Fitting a helical minibinder to a carboxymuconolactone decarboxylase family protein

The site on this Streptomycetaceae protein poses a problem of mixed chemistry. Its helices and loops present oily and aromatic side chains next to acidic and basic ones. A binder must cover the nonpolar surface without burying charges that have no partner. All structures and binding effects described here are computed; none has been measured.

Target sequence: MTSPSPAPTGTGSGTNADADAPRLDPTASVDAMRALAELTQVAGQDLPPALTELVSLHVSRLNGCAYCTGLHHEGALAAGQSAAKLTRLDSWEDSSDFTPTERAALALAEHLTRPTGGAVPAPVRAEAVRRLGDRSANRLVWTIATTNAWNRVGVAAAVAR

Starting binder, 63 residues: NEDILYQLKFAYVLFVVMVIAKFNNVLEQHKDSSEEERLKKLKEVGISYTKRYKKRVEKILKQ

A model of the two together, with the target as the first chain:
């Protein structure tokens, strides 16, 4: 009763606490995933895919969702973004590869993804509306919001190594 | 192993919910278009989503 067997040891990292913990499984709630997918389609209406995929790629990188980053990278290429331009996305402020409309959208996306505790700054809001128009800027808010939600779902589904 | 099967399940369910949502959106956006035009758009969407899904599956299986 007082001699517990030592755990078997000697084969890599296969028995650490992260590997043995239960997985979160967002697919257990397919109804929730379906509802978010429907909102995603509504959110992207009337926006160019080249813009929305670029923005969603940036948001996914900011949130560390490797799955979503891969999907939006491929989506951005399919929508006509160049691979060279995409390699500069993390430093978009220093690159001339991004149009004024894209820069306005990326700035808005950063503030909505990493808010600093308040309303989006007036200059960021004004530039988004000036470049995109009122309707498209408000549509883009929903694109950013749904991408953030999918990023949480994707991180929850990620498998630790 | 279980990690690969888990990742494949997520990729598949995501693909299914997203393509269905896209199909519904395309049908609504083109409700006044000819049947031929609607079918052409659905085919393009289906091919595009399947291509991205296939690439995702291939990456998961390479792990």
């Amino acid at each position: 009763m007082t001699s517990p067997s030592p755990a078997p040891t000697g084969t890599g990292s296969g028995t650490n606490a992260d590997a043995d913990a239960p997985r979160l499984d967002p697919t257990a709630s397919v109804d929730a995933m379906r509802a978010l997918a429907e909102l995603t389609q509504v959110a992207g209406q009337d926006l160019p895919p080249a813009l929305t995929e670029l923005v969603s790629l940036h948001v996914s990188r900011l949130n560390g969702c490797a799955y979503c980053t891969g999907l939006h990278h491929e989506g951005a290429l399919a929508a006509g973004q160049s691979a060279a331009k995409l390699t500069r996305l993390d430093s978009w402020e220093d690159s001339s590869d991004f149009t004024p409309t894209e820069r306005a959208a990326l700035a808005l996306a950063e503030h909505l993804t990493r808010p600093t505790g308040g309303a989006v700054p007036a200059p960021v809001r004004a530039e988004a509306v000036r470049r995109l128009g009122d309707r498209s800027a408000n549509r883009l808010v929903w694109t950013i919001a749904t991408t953030n939600a999918w990023n949480r779902v994707g991180v929850a589904a990620a498998v630790a190594r | 192993n279980e990690d690969i099967l888990y990742q494949l399940k997520f990729a598949y369910v995501l693909f299914v919910v997203m393509v269905i949502a896209k199909f519904n959106n395309v049908l609504e956006q083109h409700k006044d278009s000819s049947e031929e035009e609607r079918l052409k758009k659905l085919k393009e969407v289906g091919i595009s989503y399947t291509k991205r899904y296939k690439k995702r599956v291939e990456k998961i299986l390479k792990q």

The binder meets the target with two helices. Every edit is to the binder, and each mutant is compared with the template, meaning the best design so far.

1. Q: What does E2N/V17F do to the starting design?
A: Predicted affinity falls, and the template stays. Binder E2 only grazes target R23, while V17 nestles against target M33, R34 and A37, all on or near the centre of the first helix's path. The mutant cannot be placed reliably, so its contacts are unknown. A phenyl ring may be too bulky at 17, but the edits cannot be separated.

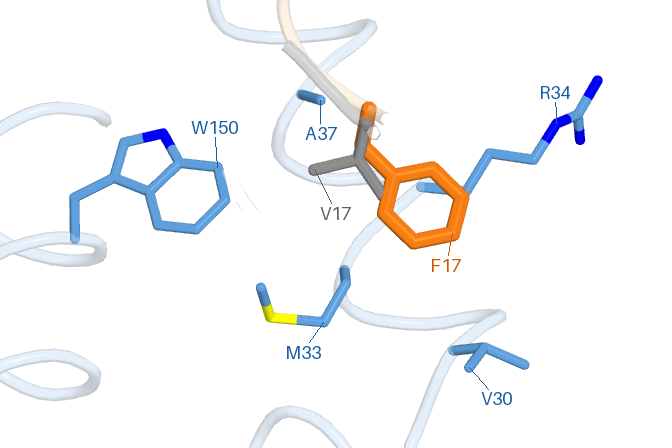
V17F near target M33, R34 and A37, with the old side chain gray, the new one orange and target residues blue. Each close-up shows one of several predicted models, with close polar atoms joined by dashes; the text counts only contacts that most of the models share.

2. Q: How does K9Y/V13Q/R56Q compare?
A: Predicted binding is about the same, so the template stands. Binder Y9 rests on target T27, giving up lysine's hydrogen bond there and its salt bridge to target D25. Q13 keeps target T27 but loses M33. On the second helix, Q56 adds target L71 to Y67 and G70. Gains and losses may cancel.

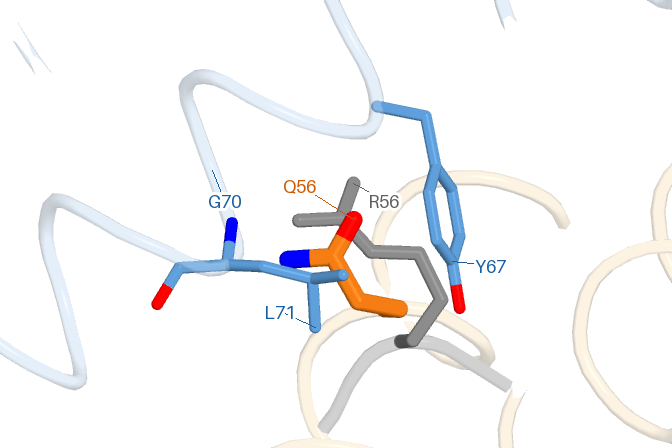
R56Q beside target Y67, G70 and L71.

3. Q: What follows from R52I, on the second helix?
A: Predicted affinity rises, and this mutant becomes the template. The arginine hardly reaches target E53 and G75, whereas isoleucine lies against target E74. Binder K55 also packs against E74, and binder Y6 and F10 gain target L24 and G154. A compact side chain may let the helices seat better, although its own contact is modest.

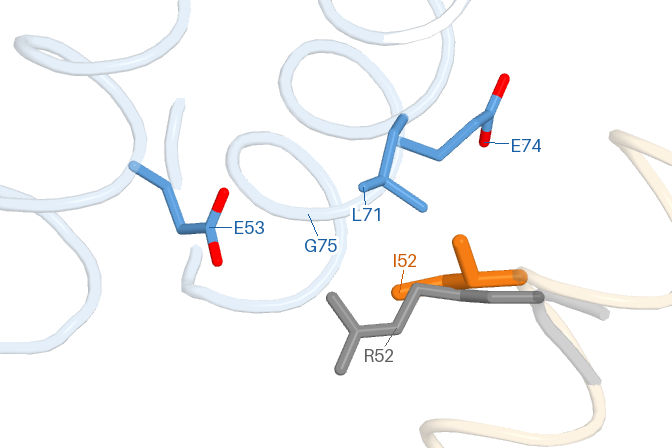
R52I with target E53, L71, E74 and G75.

4. Q: What is the effect of D3N/V17I?
A: Predicted binding is weaker, and neither edit is kept. Near the start of the first helix, neutral N3 loses aspartate's salt bridge to target R23 and its contact with V159. I17 still meets target M33 and A37, but no longer R34. Either the missing charge or the extra carbon could be responsible.

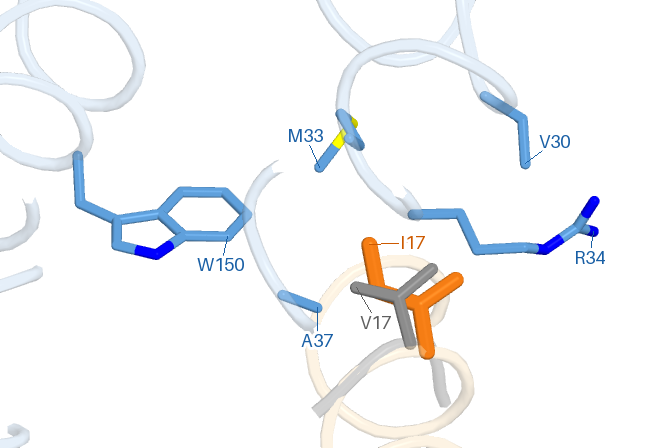
V17I among target V30, M33, R34, A37 and W150.

5. Q: How does K9L/V17T/R56G fare?
A: Predicted affinity falls sharply, leaving the template in place. No dependable bound structure emerges. Leucine cannot replace binder K9's polar bonds to target D25 and T27, threonine brings a hydroxyl toward target M33 and A37, and glycine removes the side chain covering target Y67, G70 and L71. Glycine also tends to destabilize helices. Any of these could contribute.

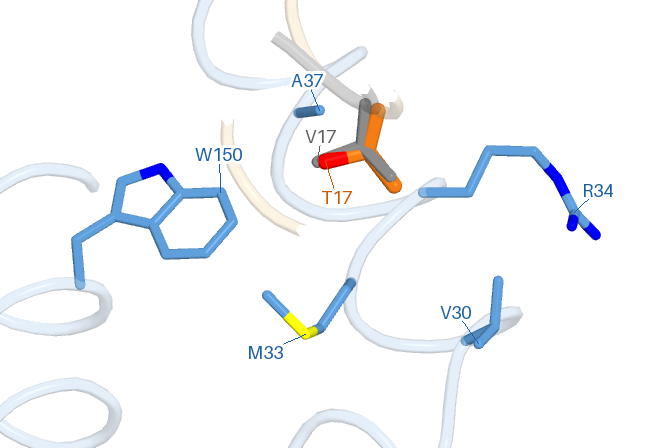
V17T facing target M33, R34 and A37.

6. Q: What does Q29R do?
A: Predicted affinity is essentially unchanged, and the edit is set aside. Binder Q29, late in the first helix, merely brushes target Q45 and D46. Arginine lies along Q45 and forms a salt bridge with D46. At this edge of the site, competition from water may cancel the pair's value.

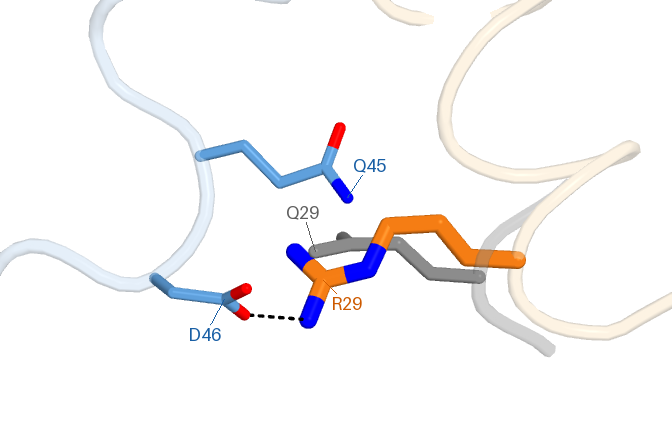
Q29R beside target Q45 and D46.

7. Q: What happens with D3N/R56F?
A: Predicted affinity decreases, so the template holds. Binder N3 keeps target V159 but lacks the salt bridge to R23. F56 covers target Y67 and G70 without reaching L71, and binder A11 and L14 lose Y67 while Q7 gains it. The ring may disturb packing, but D3N, shared with mutant 4, is equally suspect.

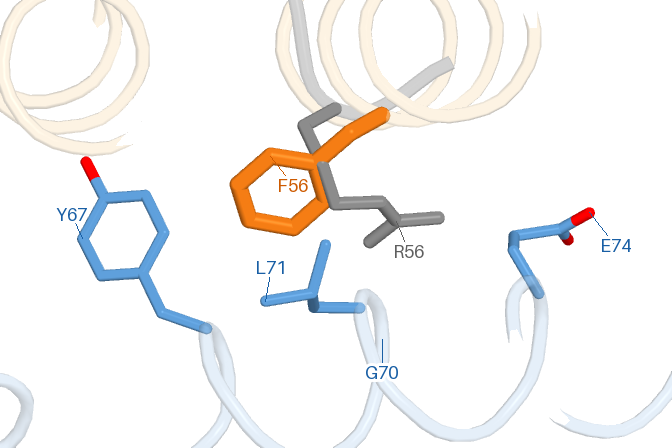
R56F with target Y67, G70, L71 and E74.

8. Q: How does I20E/N24K, on the first helix, perform?
A: Predicted binding is stronger, and both edits enter the template. Binder I20 has no lasting target contact, whereas E20 forms a salt bridge with target R34. K24 turns asparagine's hydrogen bond to target E38 into another salt bridge. The new charges, one helical turn apart, complement the target's pair, which plausibly explains the gain. Their separate shares are unknown.

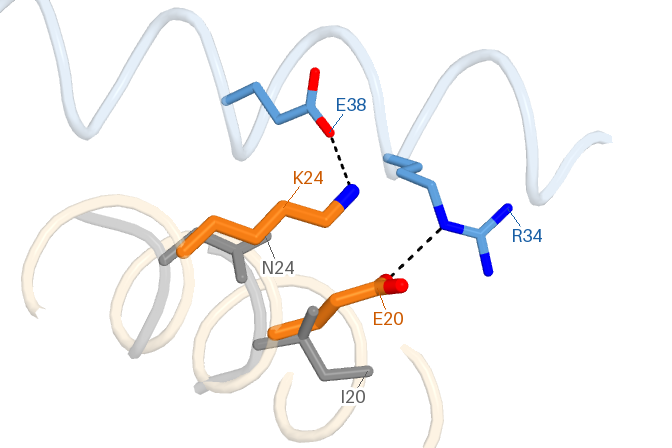
I20E and N24K opposite target R34 and E38.

9. Q: What comes of F10Y/A11N/R56M?
A: Predicted affinity increases, and all three edits are carried forward. Binder Y10 retains target Y67, V153 and A157 but loses G154. N11 adds a hydrogen bond to alanine's contact with target Y67. M56 covers target Y67, G70 and L71 as arginine does, without the charge, and binder F15 gains L71. Better-matched chemistry around Y67 is a likely reason, though no single edit can be credited.

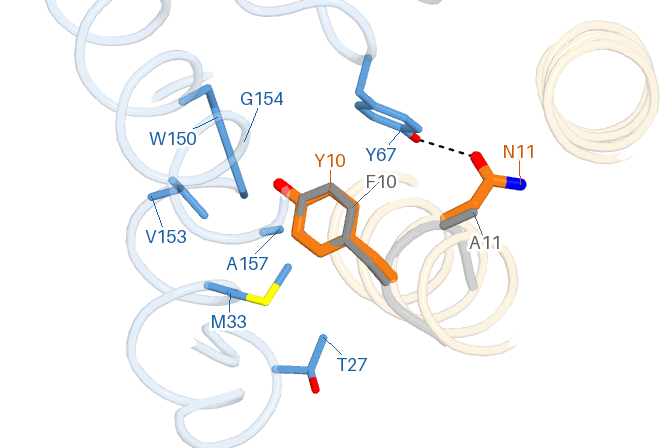
F10Y and A11N with target Y67, V153, A157 and their neighbours.

10. Q: What does I52K/K55N do on the second helix?
A: Predicted affinity falls, and the template is retained. Binder I52 by now only skims target L71, E74, G75 and A78, and K52 makes no lasting contact. N55 keeps lysine's contact with target E74 and adds a hydrogen bond. Removing a positive charge beside that acid may cost more than the bond returns, but the contacts do not settle the cause.

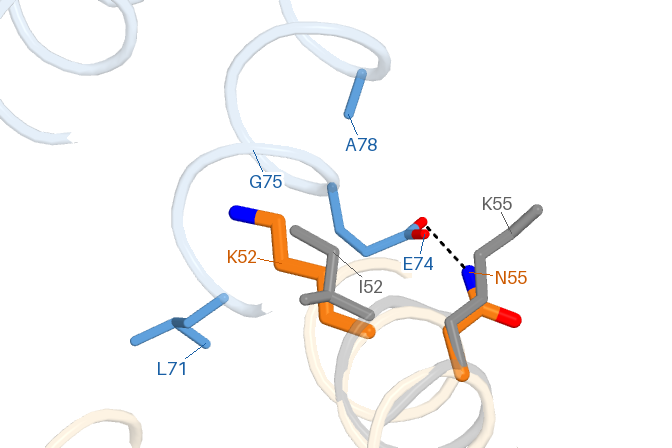
I52K and K55N near target L71, E74, G75 and A78.

11. Q: How does Y49D/I52R compare?
A: Predicted binding holds level, and the template does not change. D49 loses tyrosine's faint contact with target Q41. R52 forms a salt bridge with target E53, rests on L71 and hydrogen-bonds to its backbone. Elsewhere, binder M18 loses target W150, among other shifts. Isoleucine's advantage in mutant 3 thus seems to depend on the surrounding sequence.

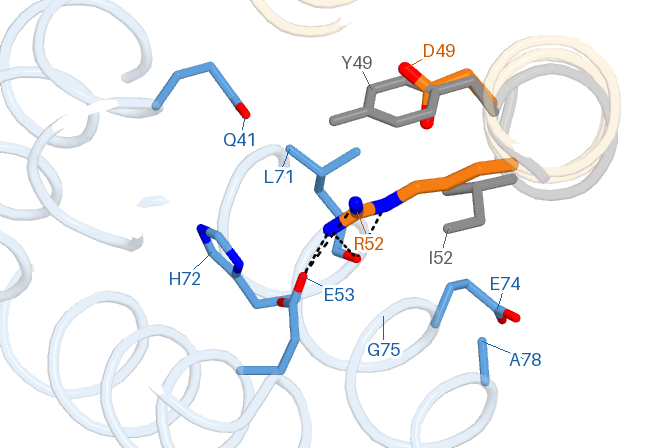
Y49D and I52R with target Q41, E53, L71 and E74.

12. Q: What is the result of L14F/H30F?
A: Predicted affinity rises, making this the new template. In the middle of the interface, F14 keeps leucine's contacts with target Y67 and W150 and extends to L71. Binder Y10 also gains target M33. Neither histidine nor phenylalanine at 30 holds a target contact. A ring filling the space by two target aromatics is the likelier cause, though H30F could act through the binder's fold.

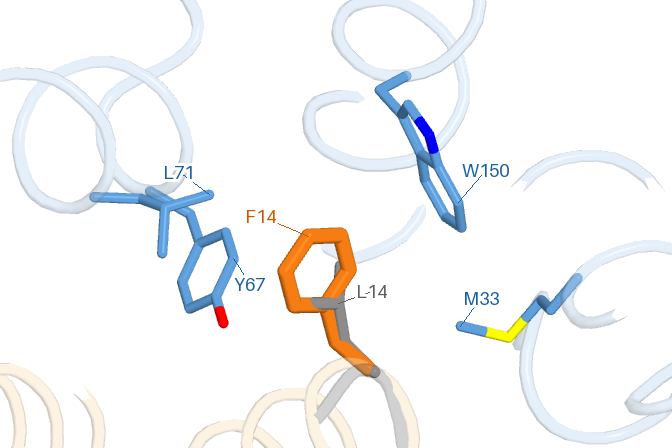
L14F among target M33, Y67, L71 and W150.

13. Q: What does N11Y/E20T do?
A: Predicted binding is much weaker, and both edits are dropped. Y11 still touches target Y67, now hydrogen-bonding to its backbone, but binder F14 and M56 both lose that residue. T20 gives up the salt bridge to target R34. Crowding around Y67 and the lost charge pair may both matter.

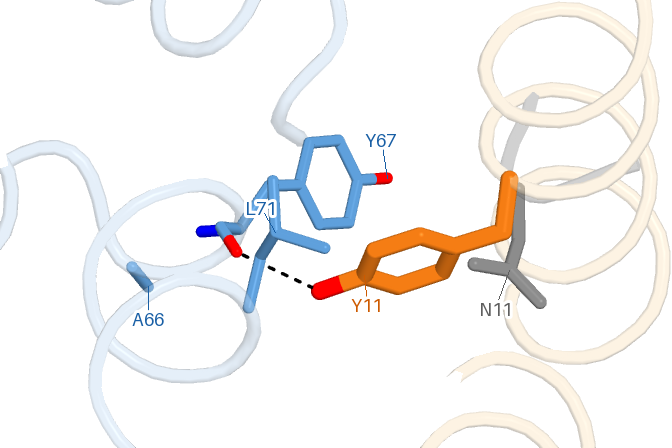
N11Y beside target A66, Y67 and L71.

14. Q: What happens with V17Y alone?
A: Predicted affinity decreases, and the template keeps its valine. Tyrosine retains target M33 and R34 but trades A37 for V30, while binder Y10 and V13 lose M33. The ring apparently disturbs a close fit. This agrees with the predicted losses in mutants carrying phenylalanine, isoleucine or threonine here, although those have other edits too.

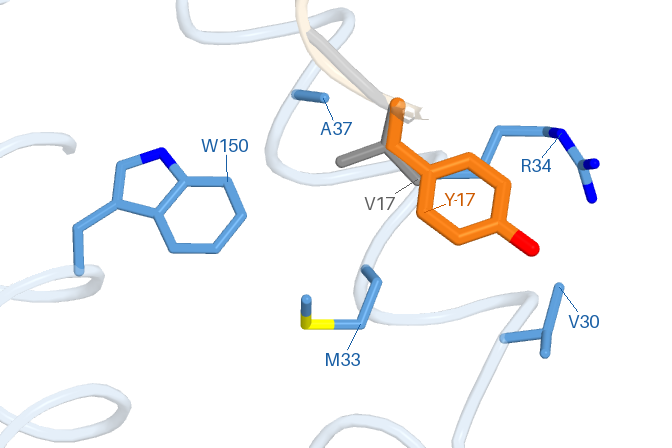
V17Y among target V30, M33, R34 and A37.

15. Q: How does Q29R/K40A fare?
A: Predicted affinity barely moves, so neither edit is adopted. Binder Q29 has no lasting contact in this template, and R29 only brushes target Q45. Position 40, on the second helix, stays clear of the target as either lysine or alanine. The interface is left much as it was.

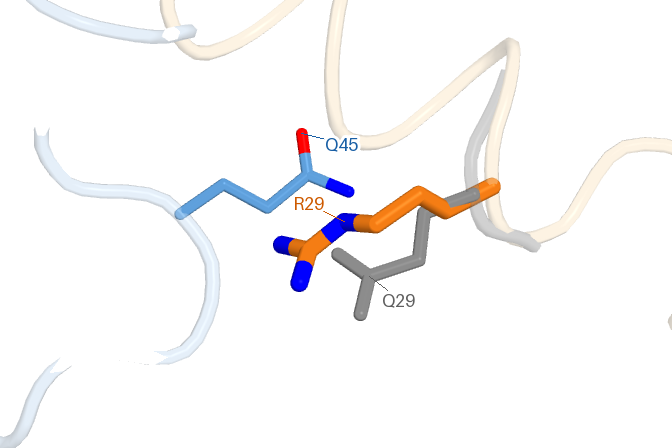
Q29R near target Q45.

16. Q: What does Y6L/Q29R change?
A: Predicted binding is comparable, and the template remains. Binder Y6 lies against target R23, D25 and A157 and hydrogen-bonds to D25; leucine keeps only R23. R29 touches target Q45 and pairs with D46. Since Q29R makes little difference in mutants 6 and 15, the tyrosine's extra contacts may be dispensable.

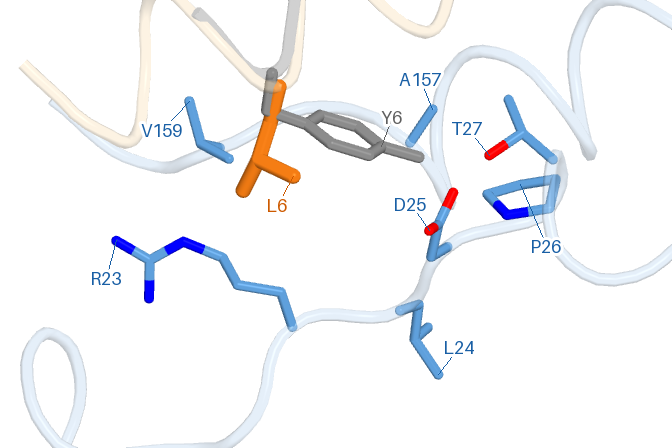
Y6L with target R23, D25, A157 and nearby residues.

17. Q: What is the effect of Y6W/M56Y?
A: Predicted affinity falls steeply, and the template stays. W6 touches target R23 and D25 but loses A157 and the hydrogen bond. Y56 keeps methionine's contacts and hydrogen-bonds to the backbone of target G70 and L71. However, binder K55 and K59 lose their packing on target E74. The ring may prop the second helix away, consistent with mutant 7, though tryptophan's bulk could also be responsible.

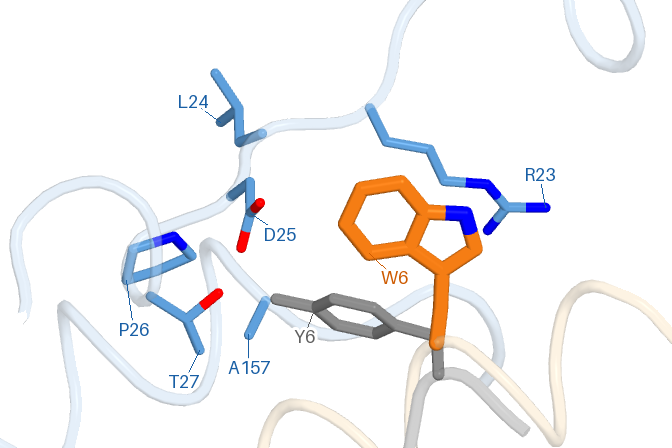
Y6W with target R23, D25, A157 and nearby residues.

18. Q: What does Q29R do by itself on this template?
A: Predicted affinity is again about the same, and the edit is not kept. Arginine reaches target Q45 and forms the salt bridge to D46, where glutamine holds neither. As in mutant 6, this peripheral pair brings no clear benefit.

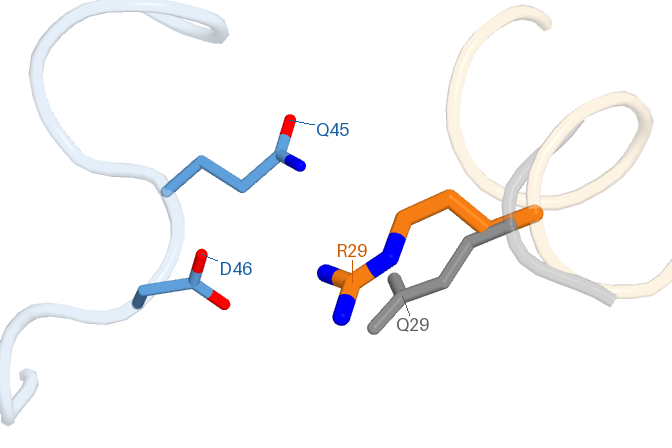
Q29R with target Q45 and D46.

19. Q: What does K40A do by itself?
A: Predicted binding shows no real change, and the template stands. Neither lysine nor alanine at this second-helix position engages the target, which fits the result of mutant 15.

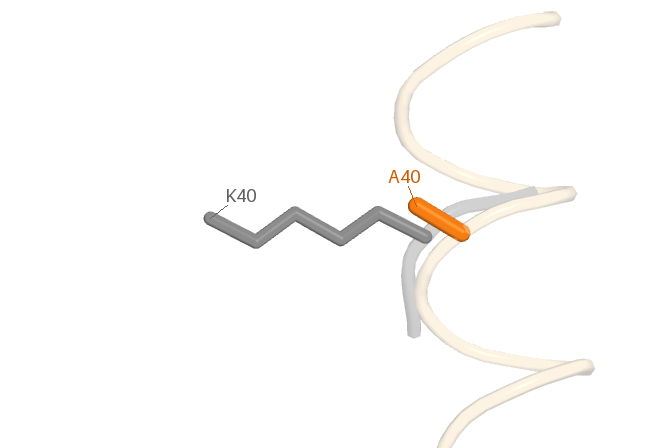
K40A, with no target residue close enough to be drawn.

The best design overall is mutant 12, which carries F10Y/A11N/L14F/I20E/N24K/H30F/R52I/R56M. Its predicted binding is far stronger than the starting design's, and its interface is modelled with confidence.

Final binder: NEDILYQLKYNYVFFVVMVEAKFKNVLEQFKDSSEEERLKKLKEVGISYTKIYKKMVEKILKQ

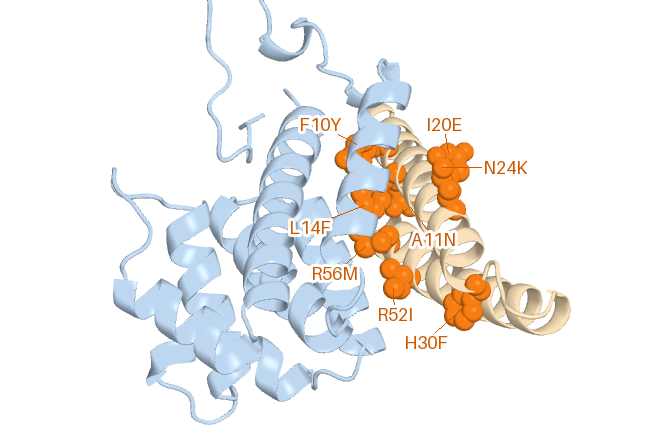
The final complex, with the target pale blue, the binder pale orange and side chains that differ from the start as orange spheres.

The predictions favor a closely fitted, largely nonpolar core against target M33, A37, Y67, L71 and W150. On the binder, that means aromatic rings at 10 and 14, a small valine at 17 and a flexible methionine at 56, supported by V13, F15 and M18. A compact polar side chain at 11 can hydrogen-bond to target Y67. Isoleucine at 52 helps in one setting, but arginine is tolerated in another.

Around the core, the predictions favor complementary charges: binder acids at 3 and 20 for target R23 and R34, and a binder lysine at 24 for target E38. Lysines at 55 and 59 sit by target E74. Binder positions 6 and 9 allow some variation, while the edits at 29 and 40 make little difference.

The changes to avoid are replacing binder V17, placing large rings at 11 or 56 or glycine at 56, and removing the acids at 3 and 20. Apart from V17Y, these warnings rest on combined edits and are less certain. Extra hydrogen bonds or salt bridges do not by themselves ensure stronger predicted binding, especially when neighbouring residues lose their fit.